Researcher: The target is a DUF5666 domain-containing protein from Limisphaerales: MAATAIMLGATMVQGAAAPSQNTVPPPAAKTSKRNPPFVGVVQKVDITKGTLTLNGKDGGRVFYVTSESRITKNGQPAKLTDAKVGEEAAGTFKDEDGKRYAVTLRLGPKPEPNPATK

The starting design is a 71-residue minibinder: SLRAVRRMLRRIFEVLKEEFERPGGYSKEEIYRYFREYAYEMVFGDGRDSPESRRLVERAIRRFRRYLESQ

The predicted pose of the binder on its target:
């Protein structure tokens, strides 16, 4: 763990006195940054509201799935109705109006592509 | 079950590793924070909190941190 102490040390430089607070607006220098990822286990699917709930505290993580969401299951095009409780789910989302909208949604386990563990 | 937790921790590792490695990706600190958050959700959101599950989560977190520090 060669760099562990360095990273922790930088974090520890936050002084006890943060008078005006380090409310540094993160430079949105990531104008090209991708939508944040998500990954988890499906706990609930609500076809009527168009939502998918993944495991998490406080009743789970709710993602809105719309006609703009790109949904796949095992690498093939899919629909929200193909999601099953207990299944793995991963993808990317965007936050809009305090709600998470799935941009991409991949359902189901992904076979490990190991032709020989080489 | 613990097997399911272990499988999901491996999946979380794979997903976040791919996202970190993509161009325009997240900082090491940010992706590590996502990893910890999602890994711990495996034991808390479903009532699977146990010493064995927590040990699996903590081991996965150490593995991911080592991966990041080697980058």
């Amino acid at each position: 763990m060669a760099a562990t102490a360095i990273m922790l040390g930088a974090t520890m430089v936050q002084g006890a006195a943060a008078p005006s607070q380090n409310t540094v607006p993160p430079p949105a220098a990531k104008t090209s940054k991708r939508n944040p990822p998500f990954v988890g286990v499906v706990q609930k699917v609500d076809i009527t509201k168009g939502t998918l709930t993944l495991n998490g505290k406080d009743g789970g993580r709710v993602f809105y799935v719309t006609s703009e969401s790109r949904i796949t299951k095992n690498g093939q095009p899919a629909k929200l109705t193909d999601a099953k409780v207990g299944e793995e789910a991963a993808g990317t989302f965007k936050d809009e109006d305090g709600k998470r909208y799935a941009v991409t949604l991949r359902l189901g386990p992904k076979p490990e592509p190991n032709p020989a563990t080489k | 079950s613990l097997r399911a937790v272990r499988r999901m921790l491996r999946r979380i590792f794979e997903v976040l590793k791919e996202e970190f490695e993509r161009p325009g990706g997240y900082s090491k600190e940010e992706i590590y924070r996502y990893f910890r958050e999602y890994a711990y959700e495996m034991v808390f959101g479903d009532g699977r909190d146990s010493p064995e599950s927590r040990r699996l989560v903590e081991r996965a977190i150490r593995r991911f941190r080592r991966y990041l520090e080697s980058q």

Where do they meet?

Modeller: The binder's first two helices cover a target strand running from Pro37 to Val41. A binder loop lies by the target's Arg34 to Pro37, and the second helix reaches the target's Gly56, Lys57 and Arg61. All structures here, and all verdicts on binding, are computed rather than measured.

Researcher: With glutamate 14 to aspartate and valine 15 to isoleucine, is binding tightened or loosened?

Modeller: Loosened, by the look of the prediction. Position 14 has no steady contact either way. Ile15 keeps the target's Val39 and adds Ala90, but the binder's Glu19 leaves target Pro37, and its Tyr26 loses a hydrogen bond to target Arg34. Neither edit can be blamed alone, and the starting design stays.

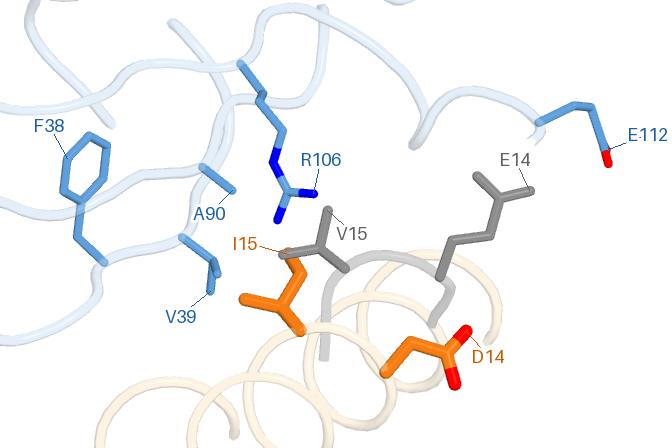
Glutamate 14 to aspartate and valine 15 to isoleucine, with old side chains gray, new ones orange, and target residues including Val39 and Ala90 blue. Each close-up shows one of several predicted models, with close polar atoms joined by dashes; the text follows the consensus of the predictions, so the two can differ.

Researcher: Does tyrosine 26 to phenylalanine raise, lower or preserve binding?

Modeller: It is predicted to raise it, and becomes the running best. This loop tyrosine hydrogen-bonds to the backbone of the target's Arg34 and Asn35. Phenylalanine gives that up but rests against Arg34, Pro36 and Pro37, while the binder's Gly24 gains a backbone hydrogen bond to Arg34. The ring against the prolines seems to matter more than the hydroxyl.

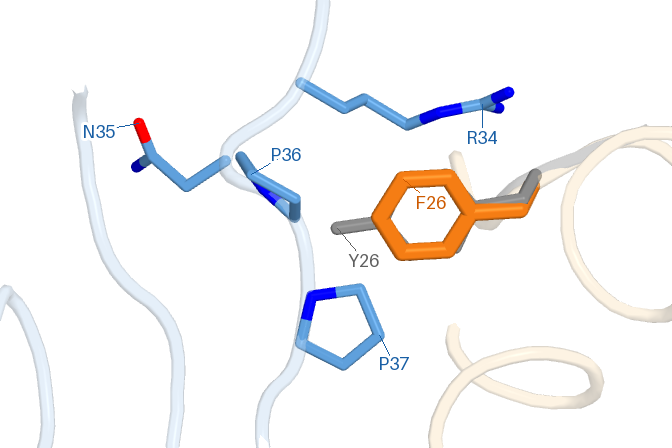
Tyrosine 26 to phenylalanine, with target Arg34, Asn35, Pro36 and Pro37.

Researcher: Does glutamate 18 to methionine leave the target bound more firmly than the running best does?

Modeller: No, much less firmly in the model. Glu18, on the first helix, has no steady target contact, and methionine only grazes the target's Arg106. Losing an acid near basic residues may hurt, but the contacts don't explain so large a drop.

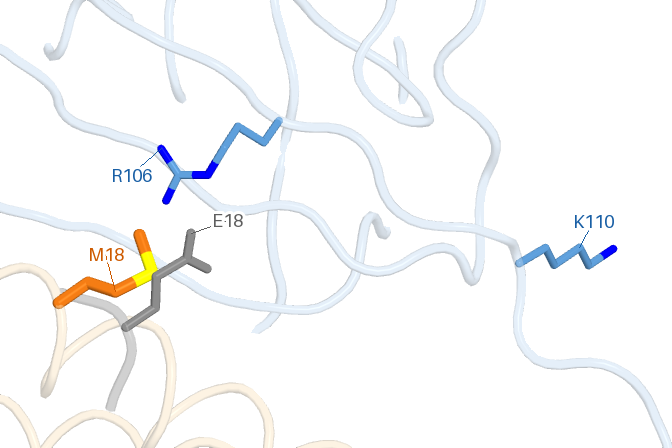
Glutamate 18 to methionine, with target Arg106 and Lys110.

Researcher: Does arginine 11 to phenylalanine tend to improve or spoil binding?

Modeller: It seems to do neither in the prediction, so Arg11 stays. The first helix trades a salt bridge with the target's Glu88 for ring contact with Val39, Glu88, Ala89 and Ala90. The pose shifts: binder Glu18 pairs with target Arg106, while binder Glu41 loses some contact with target Gly56 and Arg61. Gains and losses may cancel.

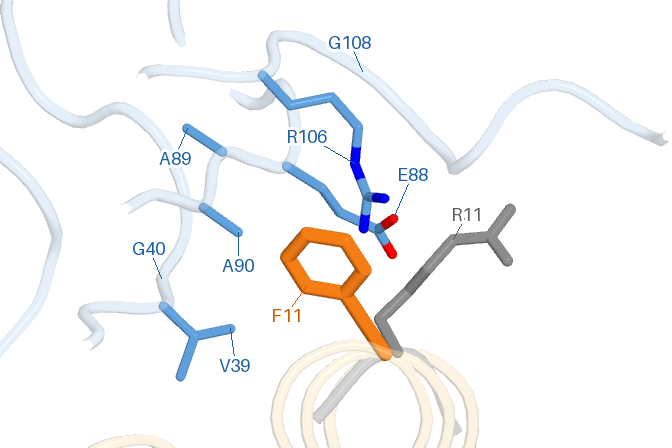
Arginine 11 to phenylalanine, with target Val39, Glu88, Ala89 and Ala90.

Researcher: What is the expected outcome of tyrosine 38 to arginine with aspartate 46 to asparagine?

Modeller: Likely much impaired relative to the running best. Tyr38, on the second helix, covers the target's Pro37, Phe38 and Val39 and hydrogen-bonds to Pro37's backbone. Arginine keeps only Val39 and brings positive charge near target Arg61, a plausible cost. The previously idle position 46 gains a hydrogen bond to target Asn55, and the pose shifts. The two effects can't be separated.

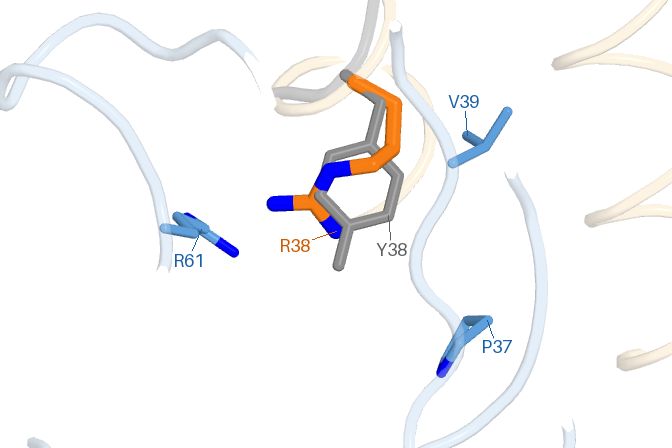
Tyrosine 38 to arginine, with target Pro37, Val39 and Arg61.

Researcher: Should I prioritize arginine 48 to aspartate when choosing binders to make?

Modeller: No, predicted binding falls sharply. Arg48 sits in a loop without steady target contact, yet the variant cannot be placed reliably. The contacts offer no explanation, though another acid between the binder's Asp46 and Asp49 might unsettle that loop.

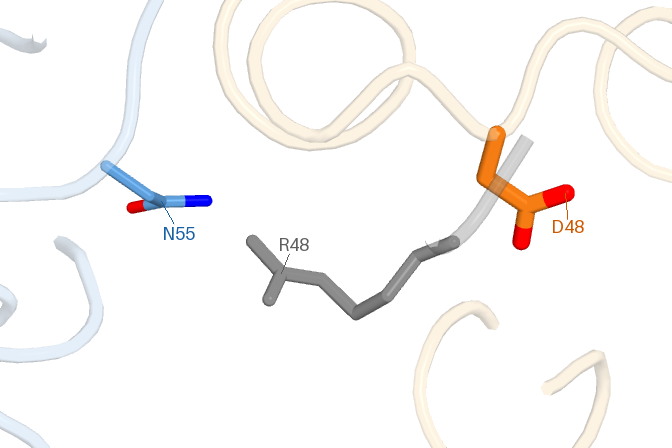
Arginine 48 to aspartate, with target Asn55.

Researcher: With arginine 11 to lysine, is binding tightened or loosened?

Modeller: Loosened, according to the model. Lysine keeps the salt bridge with the target's Glu88, but the pose shifts. Since phenylalanine holds level without any charge, a broad, flat side chain may count for more here than the bridge itself.

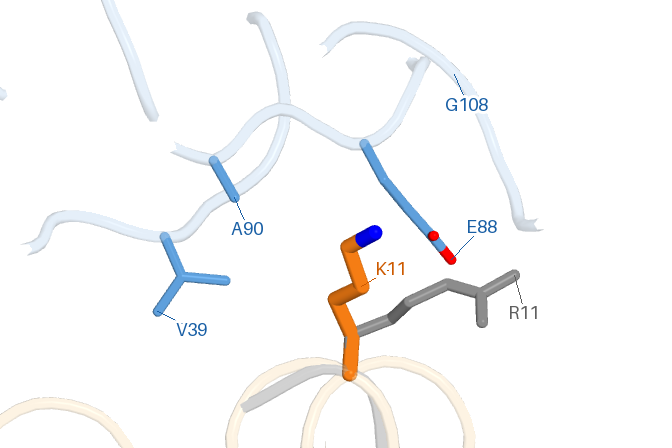
Arginine 11 to lysine, with target Val39, Glu88 and Ala90.

Researcher: Does arginine 11 to tyrosine with glutamate 30 to arginine raise, lower or preserve binding?

Modeller: It lowers predicted binding greatly, leaving no dependable placement. The edits remove the salt bridges from binder Arg11 to target Glu88 and from binder Glu30, on the second helix, to target Arg34. Turning that acid into a base could repel Arg34, but neither edit is isolated.

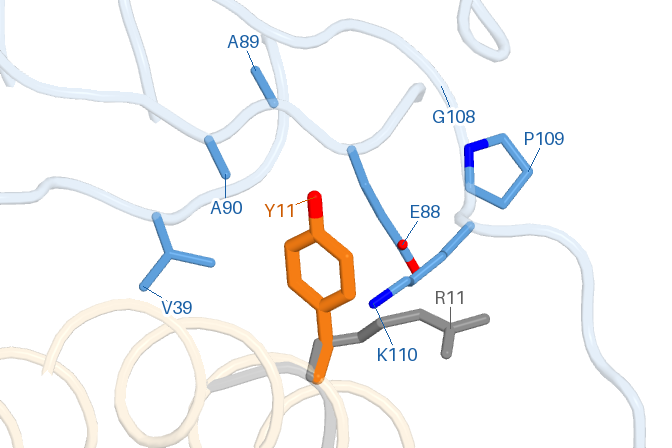
Arginine 11 to tyrosine, with target Val39, Glu88 and Ala90.

Researcher: Does glycine 25 to proline leave the target bound more firmly?

Modeller: No, far less firmly, as modelled. This loop glycine makes a backbone hydrogen bond to the target's Arg34, whereas proline merely brushes Lys30 and Arg34. The binder's Arg7 also loses a salt bridge to target Glu88. The loop may need a backbone shape that glycine adopts most easily.

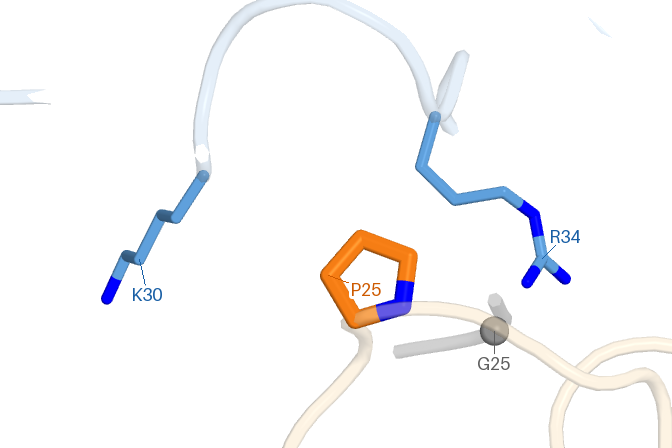
Glycine 25 to proline, with target Lys30 and Arg34.

Researcher: Does glutamate 41 to aspartate tend to improve or spoil binding?

Modeller: It tends to improve it in the prediction, and is carried forward alongside Phe26. Both acids, on the second helix, touch the target's Gly56 and form a salt bridge with Arg61, and the binder's Gly24 actually loses its bond to target Arg34. The contacts don't explain the gain; perhaps the shorter acid holds the bridge with less flexibility to lose.

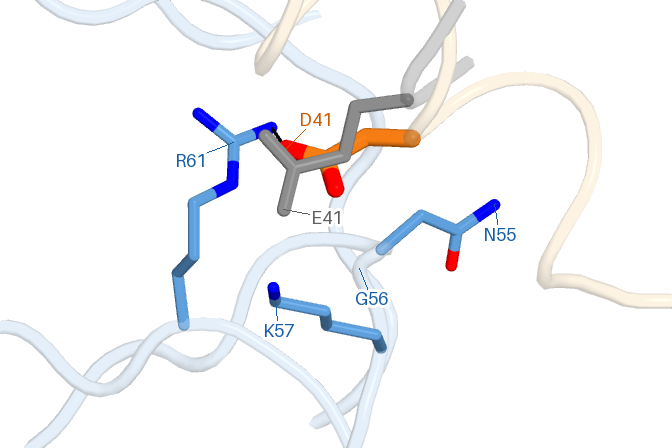
Glutamate 41 to aspartate, with target Gly56 and Arg61.

Researcher: What is expected from glycine 25 to serine with tyrosine 38 to arginine?

Modeller: Binding is likely much impaired, and the model settles on no trustworthy arrangement. Gly25 only skims the target's Ser32 and Arg34, while Tyr38 lies against Pro37, Phe38 and Arg61. Either edit could be responsible, though both pairs containing Arg38 fare badly, consistent with repulsion from target Arg61.

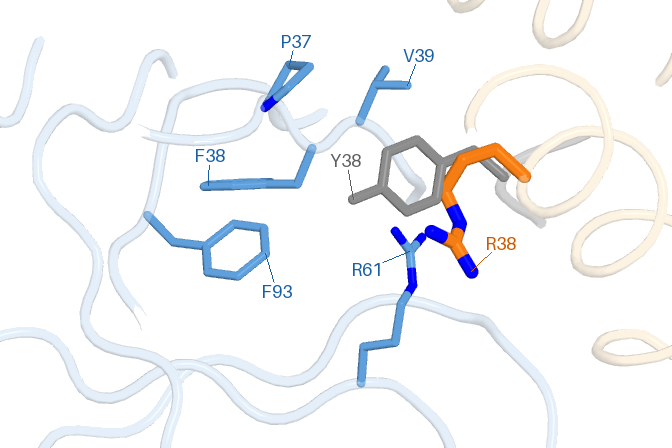
Tyrosine 38 to arginine, with target Pro37, Phe38 and Arg61.

Researcher: Should I prioritize tyrosine 34 to tryptophan with tyrosine 38 to phenylalanine?

Modeller: Yes, predicted binding rises, and both join the running best. On the second helix, Tyr34 touches the target's Pro36, and the larger tryptophan spans Pro36 and Pro37. The binder's Phe38 gives up the hydrogen bond to Pro37 and, in a shifted pose, covers target Pro37, Phe38 and Val39. This nonpolar stretch appears to suit aromatic faces, but the credit belongs to the pair.

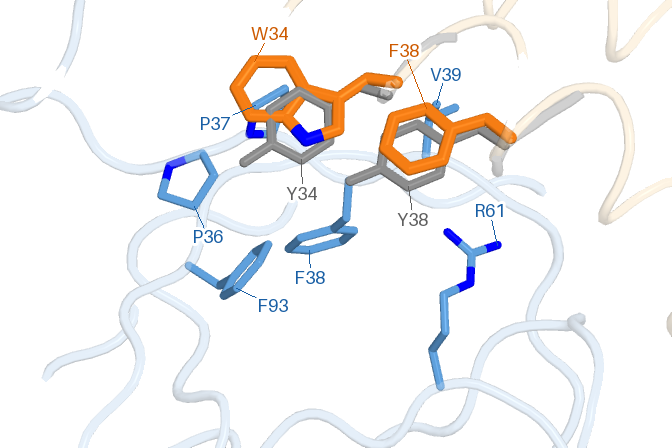
Tyrosine 34 to tryptophan and tyrosine 38 to phenylalanine, with target Pro36, Pro37, Phe38 and Val39.

Researcher: With phenylalanine 26 to proline, is binding tightened or loosened?

Modeller: Greatly loosened, by the look of the model, which cannot seat the variant with confidence. Phe26 lies against the target's Thr31, Arg34 and Pro37. Proline lacks that reach and constrains the backbone, so it probably costs both contact and loop shape.

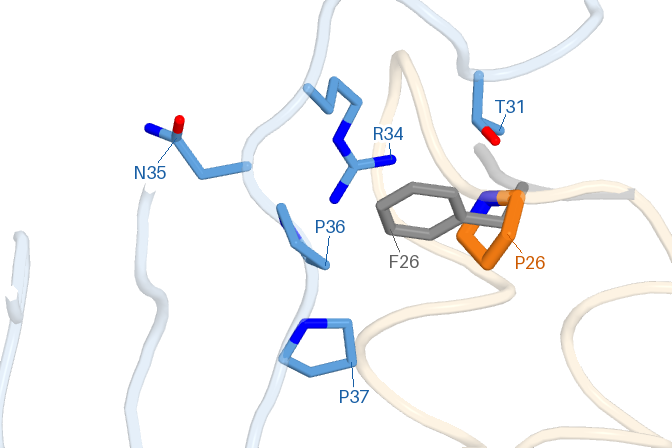
Phenylalanine 26 to proline, with target Thr31, Arg34 and Pro37.

Researcher: Does arginine 11 to tyrosine with arginine 22 to tryptophan raise, lower or preserve binding?

Modeller: It is predicted to lower it sharply. Tyr11 loses the salt bridge to the target's Glu88 but touches Val39, Glu88, Ala90 and Lys110. In the loop, Trp22 stays against target Arg34. Both edits remove a like-charge clash, with target Arg106 and Arg34 respectively, yet the pose shifts. The contacts don't account for the loss or single out an edit.

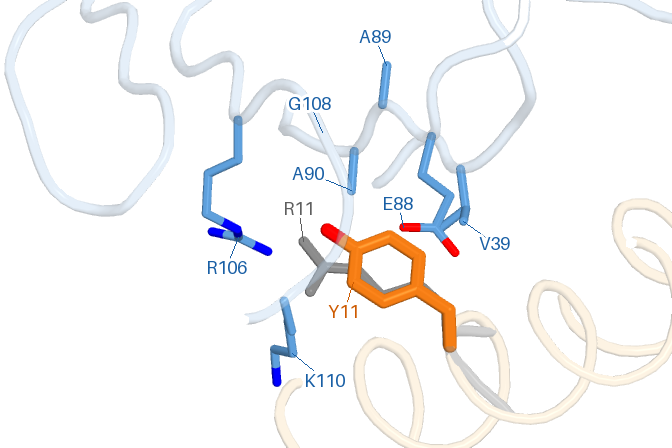
Arginine 11 to tyrosine, with target Val39, Glu88, Ala90 and Lys110.

Researcher: Does glycine 45 to asparagine leave the target bound more firmly?

Modeller: No, the prediction has it bound much less firmly. Gly45, on the second helix, lightly touches the target's Gln43 and Gly56. Asparagine meets Asn55 instead and the pose moves, suggesting little room for a side chain.

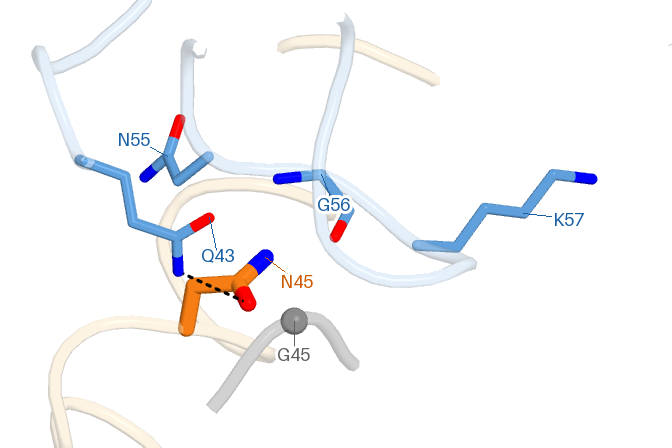
Glycine 45 to asparagine, with target Gln43, Asn55 and Gly56.

Researcher: Does phenylalanine 38 to tyrosine with aspartate 41 to glutamate tend to improve or spoil binding?

Modeller: It tends to spoil predicted binding badly. Both are reversions. Tyr38 regains its hydrogen bond to the target's Pro37, and Glu41 keeps the Arg61 bridge while adding a backbone bond to Asn55, in a shifted pose. Extra hydrogen bonds evidently need not help. The result agrees with the earlier preference for Asp41, but doesn't isolate position 38.

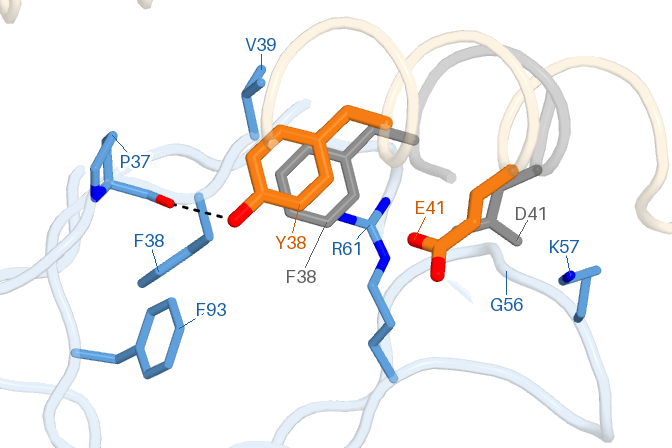
Phenylalanine 38 to tyrosine and aspartate 41 to glutamate, with target Pro37, Gly56 and Arg61.

Researcher: What is the expected outcome of leucine 16 to glycine with phenylalanine 26 to methionine?

Modeller: Likely far weaker binding, with no reliable bound position. Leu16 and Phe26 both press against the target's Pro37, so the pair presumably strips its cover. Glycine may also destabilize the first helix. Their shares are unknown.

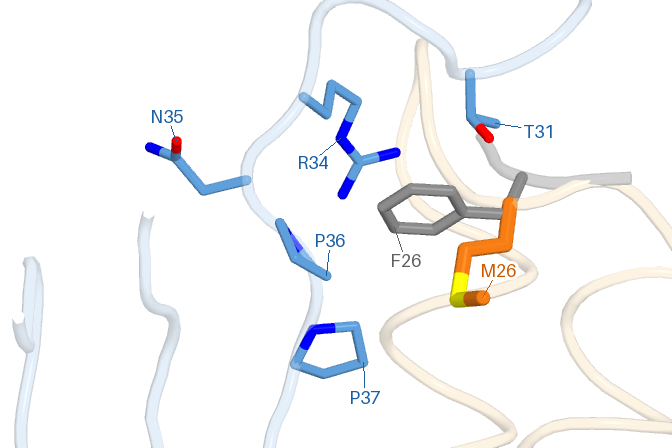
Phenylalanine 26 to methionine, with target Arg34, Pro36 and Pro37.

Researcher: Should I prioritize methionine 8 to tyrosine?

Modeller: No, computed binding falls steeply. Met8, on the first helix, lies across the target's Gly40, Val41 and Glu88. Tyrosine keeps the latter two but loses Gly40. A flexible chain can probably settle onto the backbone that glycine leaves exposed, where a rigid ring cannot.

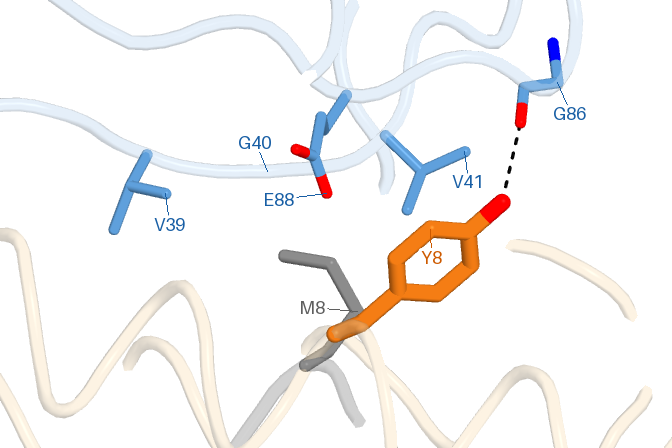
Methionine 8 to tyrosine, with target Gly40, Val41 and Glu88.

Researcher: With glycine 25 to tryptophan, is binding tightened or loosened?

Modeller: Much loosened, in the prediction. Like glycine, tryptophan makes only glancing contact with the target's Thr31 and Arg34, and the pose shifts. Every variant replacing Gly25 fares badly, which points to a role in shaping the loop.

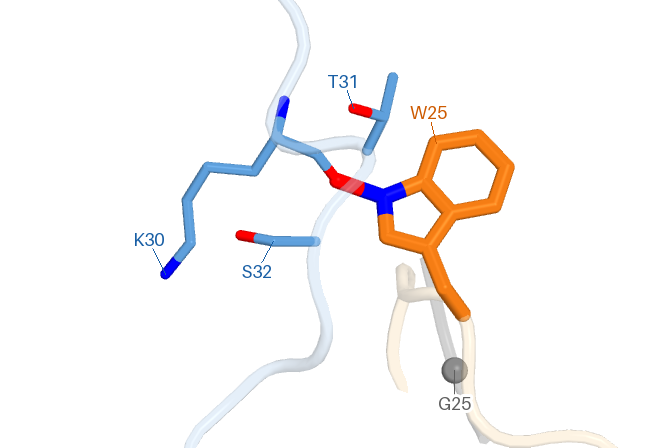
Glycine 25 to tryptophan, with target Lys30, Thr31 and Ser32.

Researcher: Which design comes out best overall?

Modeller: The one carrying Phe26, Trp34, Phe38 and Asp41. It is predicted to bind far better than the start, with a confidently modelled interface.

Its sequence is: SLRAVRRMLRRIFEVLKEEFERPGGFSKEEIYRWFREFAYDMVFGDGRDSPESRRLVERAIRRFRRYLESQ

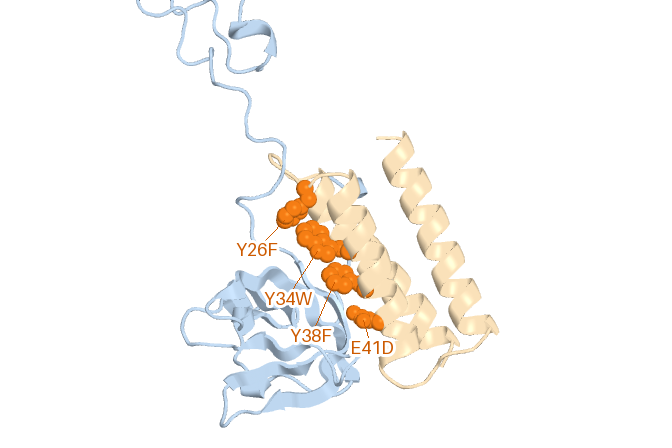
The final complex, with the target pale blue, the binder pale orange, and side chains that differ from the start as orange spheres.

Researcher: What does this target want from a binder?

Modeller: The predictions favor nonpolar cover from the target's Pro36 to Val41. The binder's Phe26, Trp34, Phe38 and Leu16 surround Pro37, its Ile12 and Val15 meet Val39, and its Met8 and Met42 meet Val41, with flexible Met8 also covering Gly40.

Around that core, they favor a short acid at binder position 41 facing target Arg61, and arginine or phenylalanine over lysine at position 11 by target Glu88. The binder's Glu18 and Glu19 pair with target Lys110 and Arg34 in the best design.

They favor keeping the binder's Gly25, Gly45, Glu18 and Arg48, and avoiding proline at 26, tyrosine at 8 and, on evidence from paired edits only, arginine at 30 or 38, near the target's own arginines.